Student: A phenylalanine sits on a loop of this target, a STAS domain-containing protein from Terrabacter, with a hydrophobic helical surface nearby.

The target sequence is MDAHISRGDGVVTVSLAGEIDTYTASEVRQTFDTLSVRADDEVVVDLGEVTFLDSTGIGAILSLHRRVTAAGGRLQLNCSGITLQLMRLMGIDQVIDVVPIAR

The starting 68-residue minibinder is SLSKRAKRVAEELTKIMEEWVEENPKIERMIGEPEFEEEGDTLKGRFELLTKKGPKTWIFFVPLPEEN

A model of the two together, with the target as the first chain:
């Protein structure tokens, strides 16, 4: 699992790549823990390079969503292909803004 | 014995997982058949996968839609 964080002008983008599952969830949570989220921040989690995501990984994303919302920010998920299908099946798009991307 | 709605979601999740196995070069194949358990308005799906790093178990909890 690889992660890249970029920040500019009130937008924090976390780009994740590889497998996000039981074996990598602690690294994902540690990455999310490094984020300083302020009111009115836009936090974008980009899943375009993620090759697998299970309920453990989804749990980490939901935990981040609660923290970002509590801080007064907004969380957006960029998903494509299979991860988009999975987010829709699990109803995550009813809770978090899911934005389809081409990748 | 899954309900009709649970069977539909199980089929849909299985198709998604089959696509994932086809598209992910680190996954060689599914091991056996997926297992499903209906718990109220939630479907638990359990998939055993053979990966390049050995077997892995992937578990999903999927909300079930209201009956039509």

How does the binder meet that phenylalanine?

Tutor: Its first helix and fourth strand both touch it, at target Phe52, and extend to target Leu86 and Leu89. All structures and outcomes here are computed, and none is confirmed by experiment. Each round is compared with the parent sequence, the best design so far.

Student: Is the binder edit p.Pro63Thr worth synthesizing for tighter predicted binding?

Tutor: No, it is predicted to bind far worse. Pro63, on the fourth strand, rests against target Met90, and with threonine no reliable complex emerges. Proline's rigid ring may hold this end of the strand in shape.

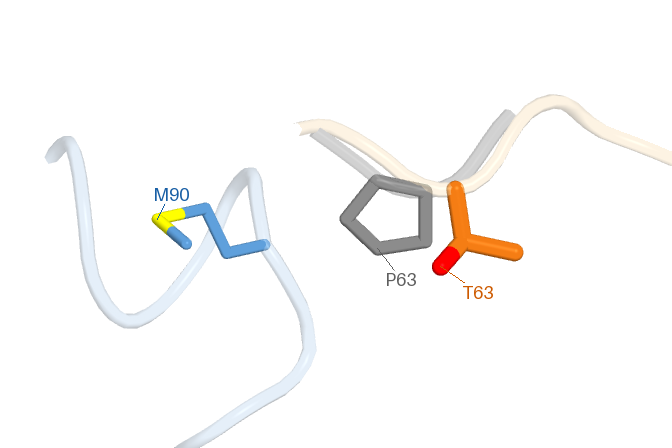
The p.Pro63Thr edit beside target Met90, with the old side chain gray, the new one orange and target residues blue. Each close-up shows one of several predicted models, with close polar atoms joined by dashes; a bond that most other predictions lack is treated as absent in the text.

Student: Is predicted binding enhanced by p.Trp20Met?

Tutor: No, it is diminished. Trp20, in the first helix, hydrogen-bonds to the backbone of target Thr51 and touches target Thr51, Phe52, Leu53, Ile82, Thr83 and Leu86. Methionine is smaller and lacks the ring NH, which may matter, but its pose is too uncertain to interpret.

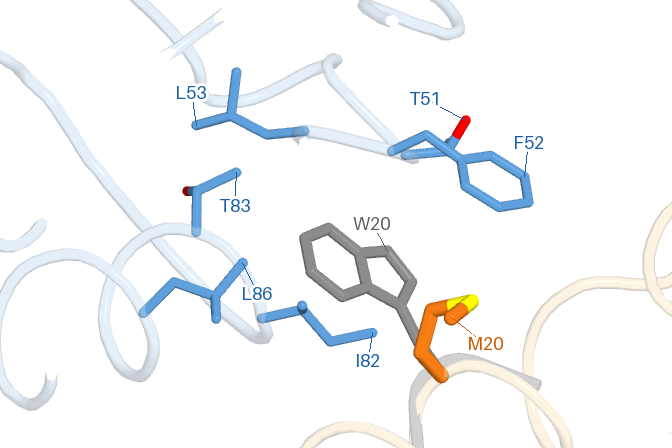
The p.Trp20Met edit with target Thr51, Phe52, Leu53, Ile82, Thr83 and Leu86.

Student: Does p.Trp58Ser improve modelled binding, or is it a liability?

Tutor: It improves predicted binding and enters the parent sequence. Either residue on the fourth strand touches target Phe52. With serine, binder Ile27 and Leu49 also reach that ring, and binder Lys26 forms a salt bridge with target Glu19. Some contacts go, including binder Phe60 against Phe52 and binder Phe61's backbone bond to target Ser55. Removing bulk probably lets neighbours close around Phe52.

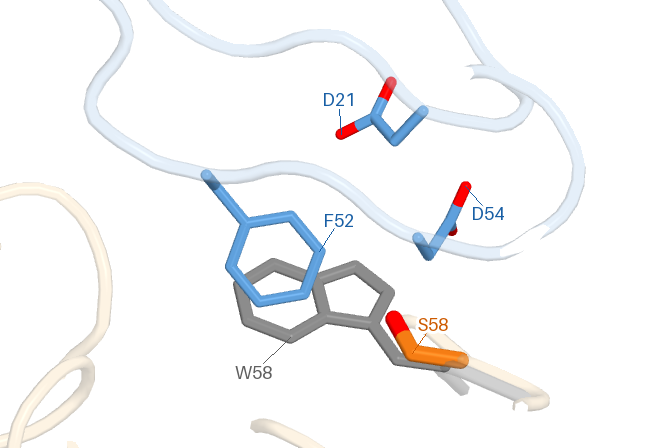
The p.Trp58Ser edit with target Asp21, Phe52 and Asp54.

Student: Is p.Lys56Phe tolerated without loss of predicted affinity?

Tutor: No, the predicted loss is large. Lys56, on the fourth strand, lies against target Asp21, Tyr23 and Phe52, forming a salt bridge with Asp21. Phenylalanine touches all three but cannot make the bridge, suggesting that this acidic edge prefers a positive charge.

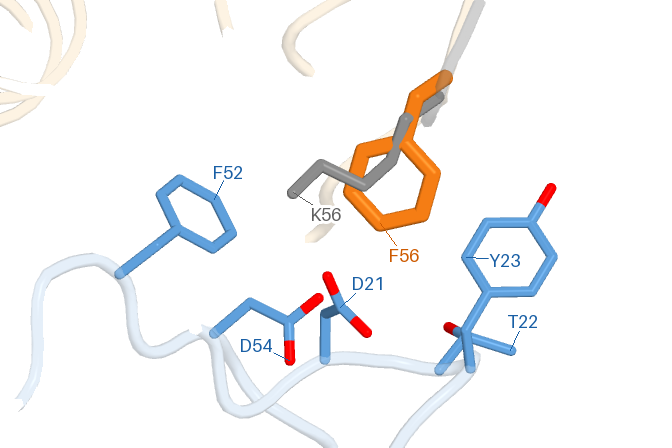
The p.Lys56Phe edit with target Asp21, Thr22, Tyr23, Phe52 and Asp54.

Student: Would p.Glu23Gln be worth making, going by the predictions?

Tutor: Probably not; predicted binding looks unchanged, so the parent sequence stays. Both side chains lean on target Ile82 from the first helix. Their similar shape apparently matters more than charge.

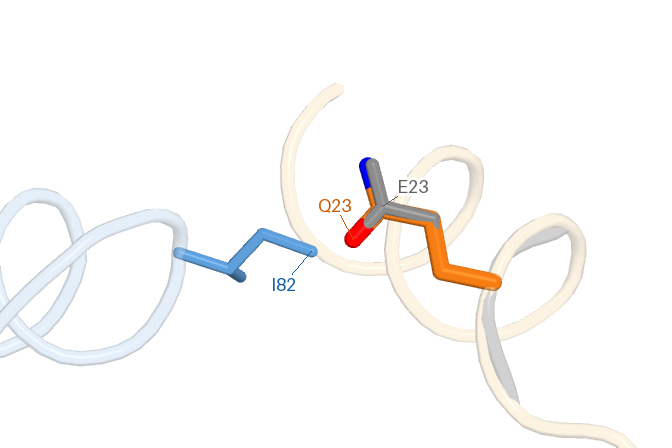
The p.Glu23Gln edit beside target Ile82.

Student: Does p.Lys56Arg enhance computed binding?

Tutor: Yes, predicted binding is enhanced, and we keep it. Arginine retains only the contact with target Tyr23, giving up even the Asp21 salt bridge. However, binder Thr57 gains a backbone hydrogen bond to Tyr23, and binder Phe61 regains its bond to target Ser55. Arginine may seat the strand better while staying positive near acidic residues, so that particular bridge seems dispensable.

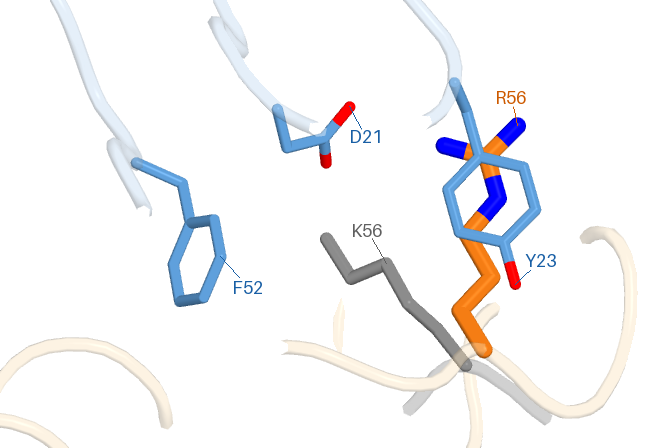
The p.Lys56Arg edit with target Asp21, Tyr23 and Phe52.

Student: Is p.Lys26Arg a predicted improvement or a liability?

Tutor: Neither; it is neutral in the predictions and is not kept. From this binder loop, either positive side chain forms a salt bridge with target Glu19.

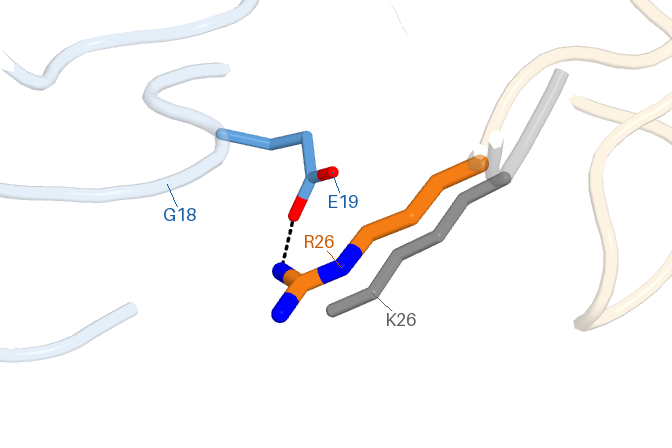
The p.Lys26Arg edit with target Gly18 and Glu19.

Student: Is p.Trp20Met/p.Ser58Thr/p.Phe61Asp tolerated without losing modelled affinity?

Tutor: No, predicted affinity falls. Met20 keeps target Phe52, Leu53 and Ile82 but loses Thr51 and Leu86. Thr58 touches target Asp54 instead of Phe52, and Asp61 only grazes target Met90. Backbone bonds from binder positions 59 and 61 to target Ser55 disappear, as does binder Thr57's to target Tyr23. Binder Ile16 gains some packing, but the strand seems to loosen. No single edit can be blamed.

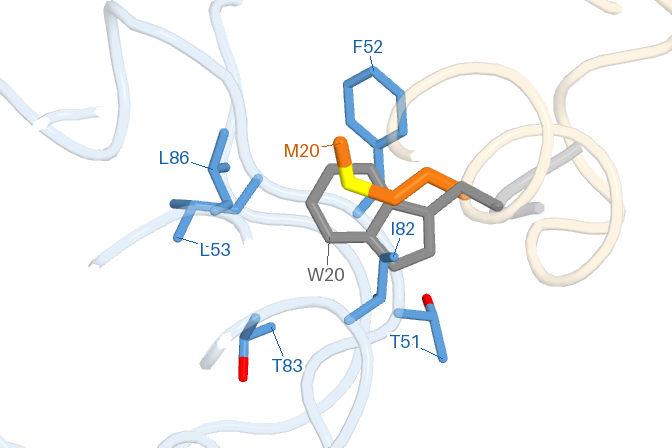
The p.Trp20Met edit with target Thr51, Phe52, Leu53, Ile82, Thr83 and Leu86.

Student: Do the predictions make p.Leu49Tyr/p.Ser58Trp/p.Phe61Leu worth synthesizing?

Tutor: No, it is expected to bind worse. On the third strand, Tyr49 loses leucine's contact with target Phe52. Trp58 touches target Asp21, Phe52 and Asp54 and hydrogen-bonds to Asp21, while Leu61 preserves the backbone bond to target Ser55. Two large rings may crowd the space around Phe52, though the three effects cannot be separated.

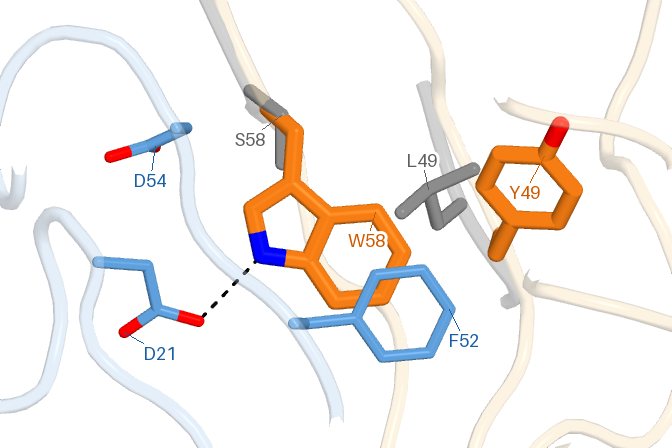
The p.Ser58Trp and p.Leu49Tyr edits with target Asp21, Phe52 and Asp54.

Student: Is modelled binding enhanced by p.Phe61Met?

Tutor: No, the prediction is for weaker binding. Both residues make the same backbone hydrogen bond to target Ser55, so the contacts leave this unexplained. The ring might help support the binder's strand.

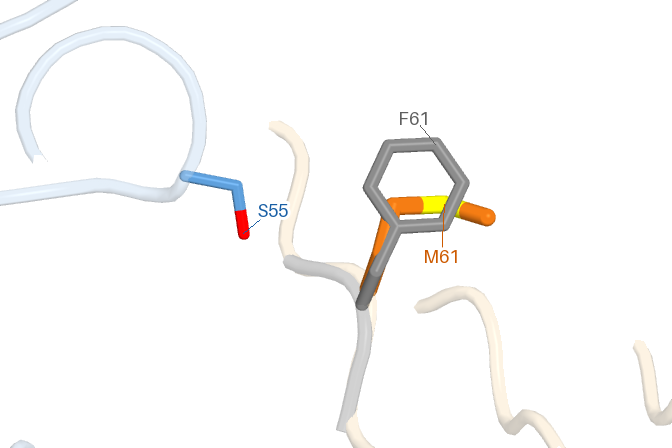
The p.Phe61Met edit beside target Ser55.

Student: Does p.Glu19Asp/p.Leu49Phe/p.Arg56Gln help predicted binding or hurt it?

Tutor: It is a major predicted liability. The shorter binder Asp19 hardly reaches target Ile82, where glutamate packed, and Phe49 has no lasting contact with target Phe52. Gln56 still touches target Tyr23 but is uncharged. Binder Thr57 loses its bond to Tyr23, and binder Trp20 its packing on target Thr51. Any of the edits could contribute.

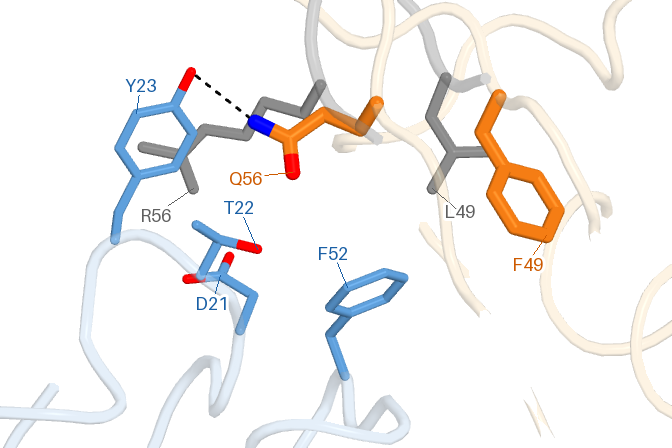
The p.Arg56Gln and p.Leu49Phe edits with target Asp21, Thr22, Tyr23 and Phe52.

Student: Does predicted affinity survive p.Ile16Ser/p.Arg56Leu/p.Ile59Tyr?

Tutor: No, computed affinity drops sharply. Ile16, in the first helix, packs against target Gln85 and Leu89, whereas serine merely brushes that helix. Leu56 touches target Asp21, Tyr23 and Phe52, and Tyr59 keeps the backbone pairing with target Ser55 and adds another bond there. Other new contacts form, but binder Thr57 and Phe61 lose their backbone bonds, and binder Phe60 leaves target Leu86. Lost hydrophobic bulk and lost charge are both plausible causes.

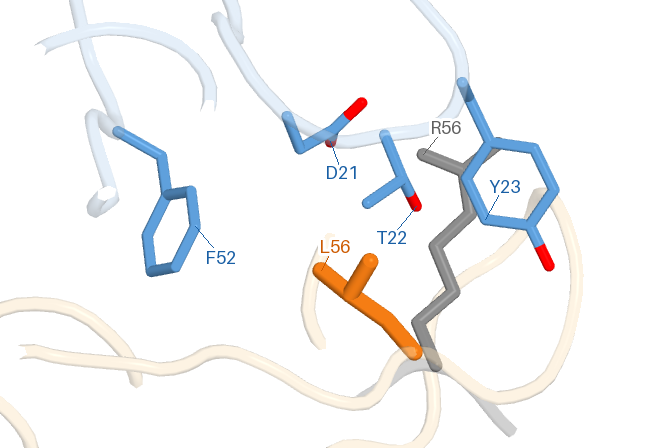
The p.Arg56Leu edit with target Asp21, Thr22, Tyr23 and Phe52.

Student: If I want tighter predicted binding, should I synthesize p.Leu13Glu?

Tutor: No, it is expected to bind much worse. Leu13, in the first helix, meets target Leu89, and the glutamate variant has no dependable pose. A charge in this greasy spot probably disrupts the interface or the binder's own packing.

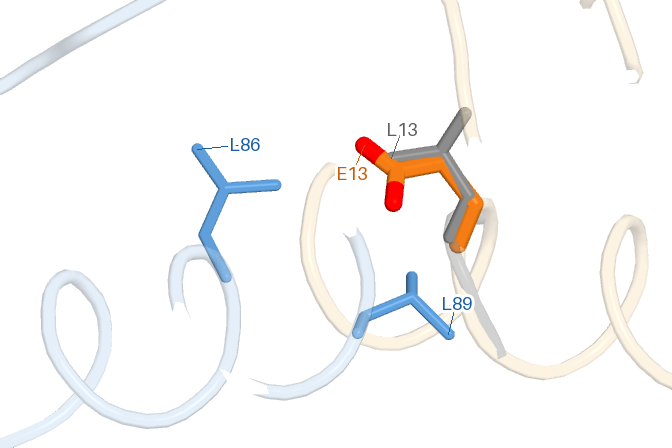
The p.Leu13Glu variant laid onto the earlier design's pose, with target Leu86 and Leu89.

Student: Does p.Leu49Ile enhance predicted binding?

Tutor: No, modelled binding is diminished. Both isomers touch target Phe52, so the contacts offer no explanation. Isoleucine branches closer to the backbone and may fit less comfortably.

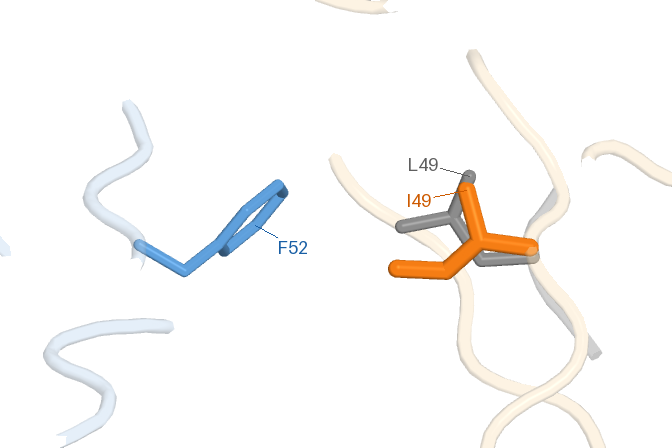
The p.Leu49Ile edit beside target Phe52.

Student: In the predictions, is p.Trp20Phe an improvement or a liability?

Tutor: It is a large predicted liability. Phenylalanine keeps target Phe52 and Ile82 but loses Leu53, Leu86 and Thr51, including the hydrogen bond. Binder Ile16 picks up Leu86, while binder Glu19 comes off Ile82. A smaller rigid ring seems to fill this hollow poorly.

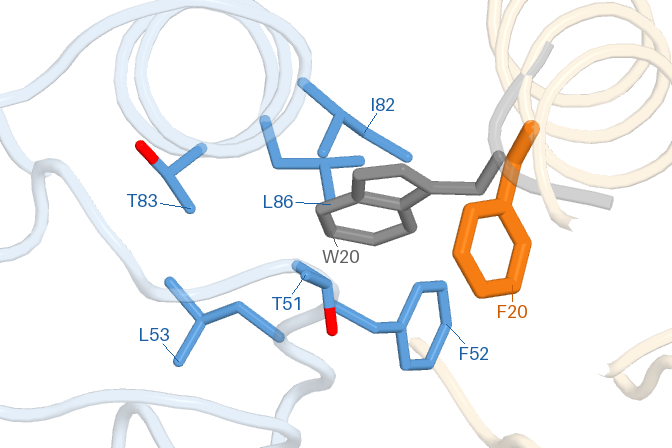
The p.Trp20Phe edit with target Thr51, Phe52, Leu53, Ile82, Thr83 and Leu86.

Student: Is p.Lys15Arg/p.Trp20Met/p.Ile59His tolerated without loss of computed affinity?

Tutor: Yes, and predicted affinity even improves, making this the parent sequence. In the first helix, Arg15 hydrogen-bonds to target Gln85, where lysine had no stable contact. Met20 gives up target Thr51 and Leu53 but keeps Phe52, Ile82 and Leu86. His59 retains the backbone pairing with target Ser55. Binder Ile16 adds contacts with Ile82 and Leu86, and binder Phe61 packs against Ser55. Methionine fares worse alone in the starting design and in its other combination, so its fit probably depends on context. The gain belongs to the three edits together.

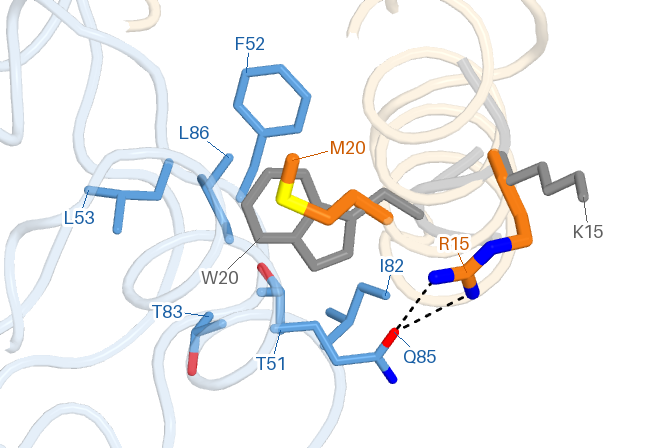
The p.Trp20Met and p.Lys15Arg edits with target Thr51, Phe52, Leu53, Ile82, Thr83, Gln85 and Leu86.

Student: Which design is best overall?

Tutor: That one, carrying p.Lys15Arg/p.Trp20Met/p.Lys56Arg/p.Trp58Ser/p.Ile59His. Its interface is modelled with confidence, and it is predicted to bind far better than the starting design.

Its sequence is SLSKRAKRVAEELTRIMEEMVEENPKIERMIGEPEFEEEGDTLKGRFELLTKKGPRTSHFFVPLPEEN

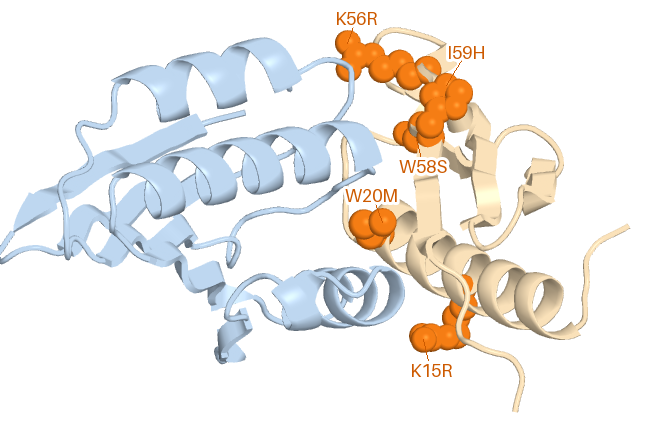
The whole final complex, with the target pale blue, the binder pale orange and side chains that differ from the start as orange spheres.

Student: What does this target want from a binder?

Tutor: The predictions favor surrounding target Phe52 with nonaromatic hydrophobic side chains, here binder Met17, Met20, Ile27 and Leu49, with a small serine at 58 leaving room. Target Ile82, Leu86, Leu89 and Met90 take further hydrophobic cover from binder Leu13, Ile16, Phe60, Val62 and Pro63. Position 20 suits tryptophan or, alongside Arg15 and His59, methionine.

At the polar edges, they favor binder Arg56 against target Tyr23, lysine or arginine at 26 facing target Glu19, and possibly Arg15 reaching target Gln85. The fourth strand does well with its backbone bonds to target Tyr23 and Ser55 intact and phenylalanine at 61.

They argue against glutamate at binder position 13, phenylalanine at 20, tryptophan at 58, uncharged residues at 56, and replacing Leu49 or Pro63, though some of that evidence comes only from combined edits.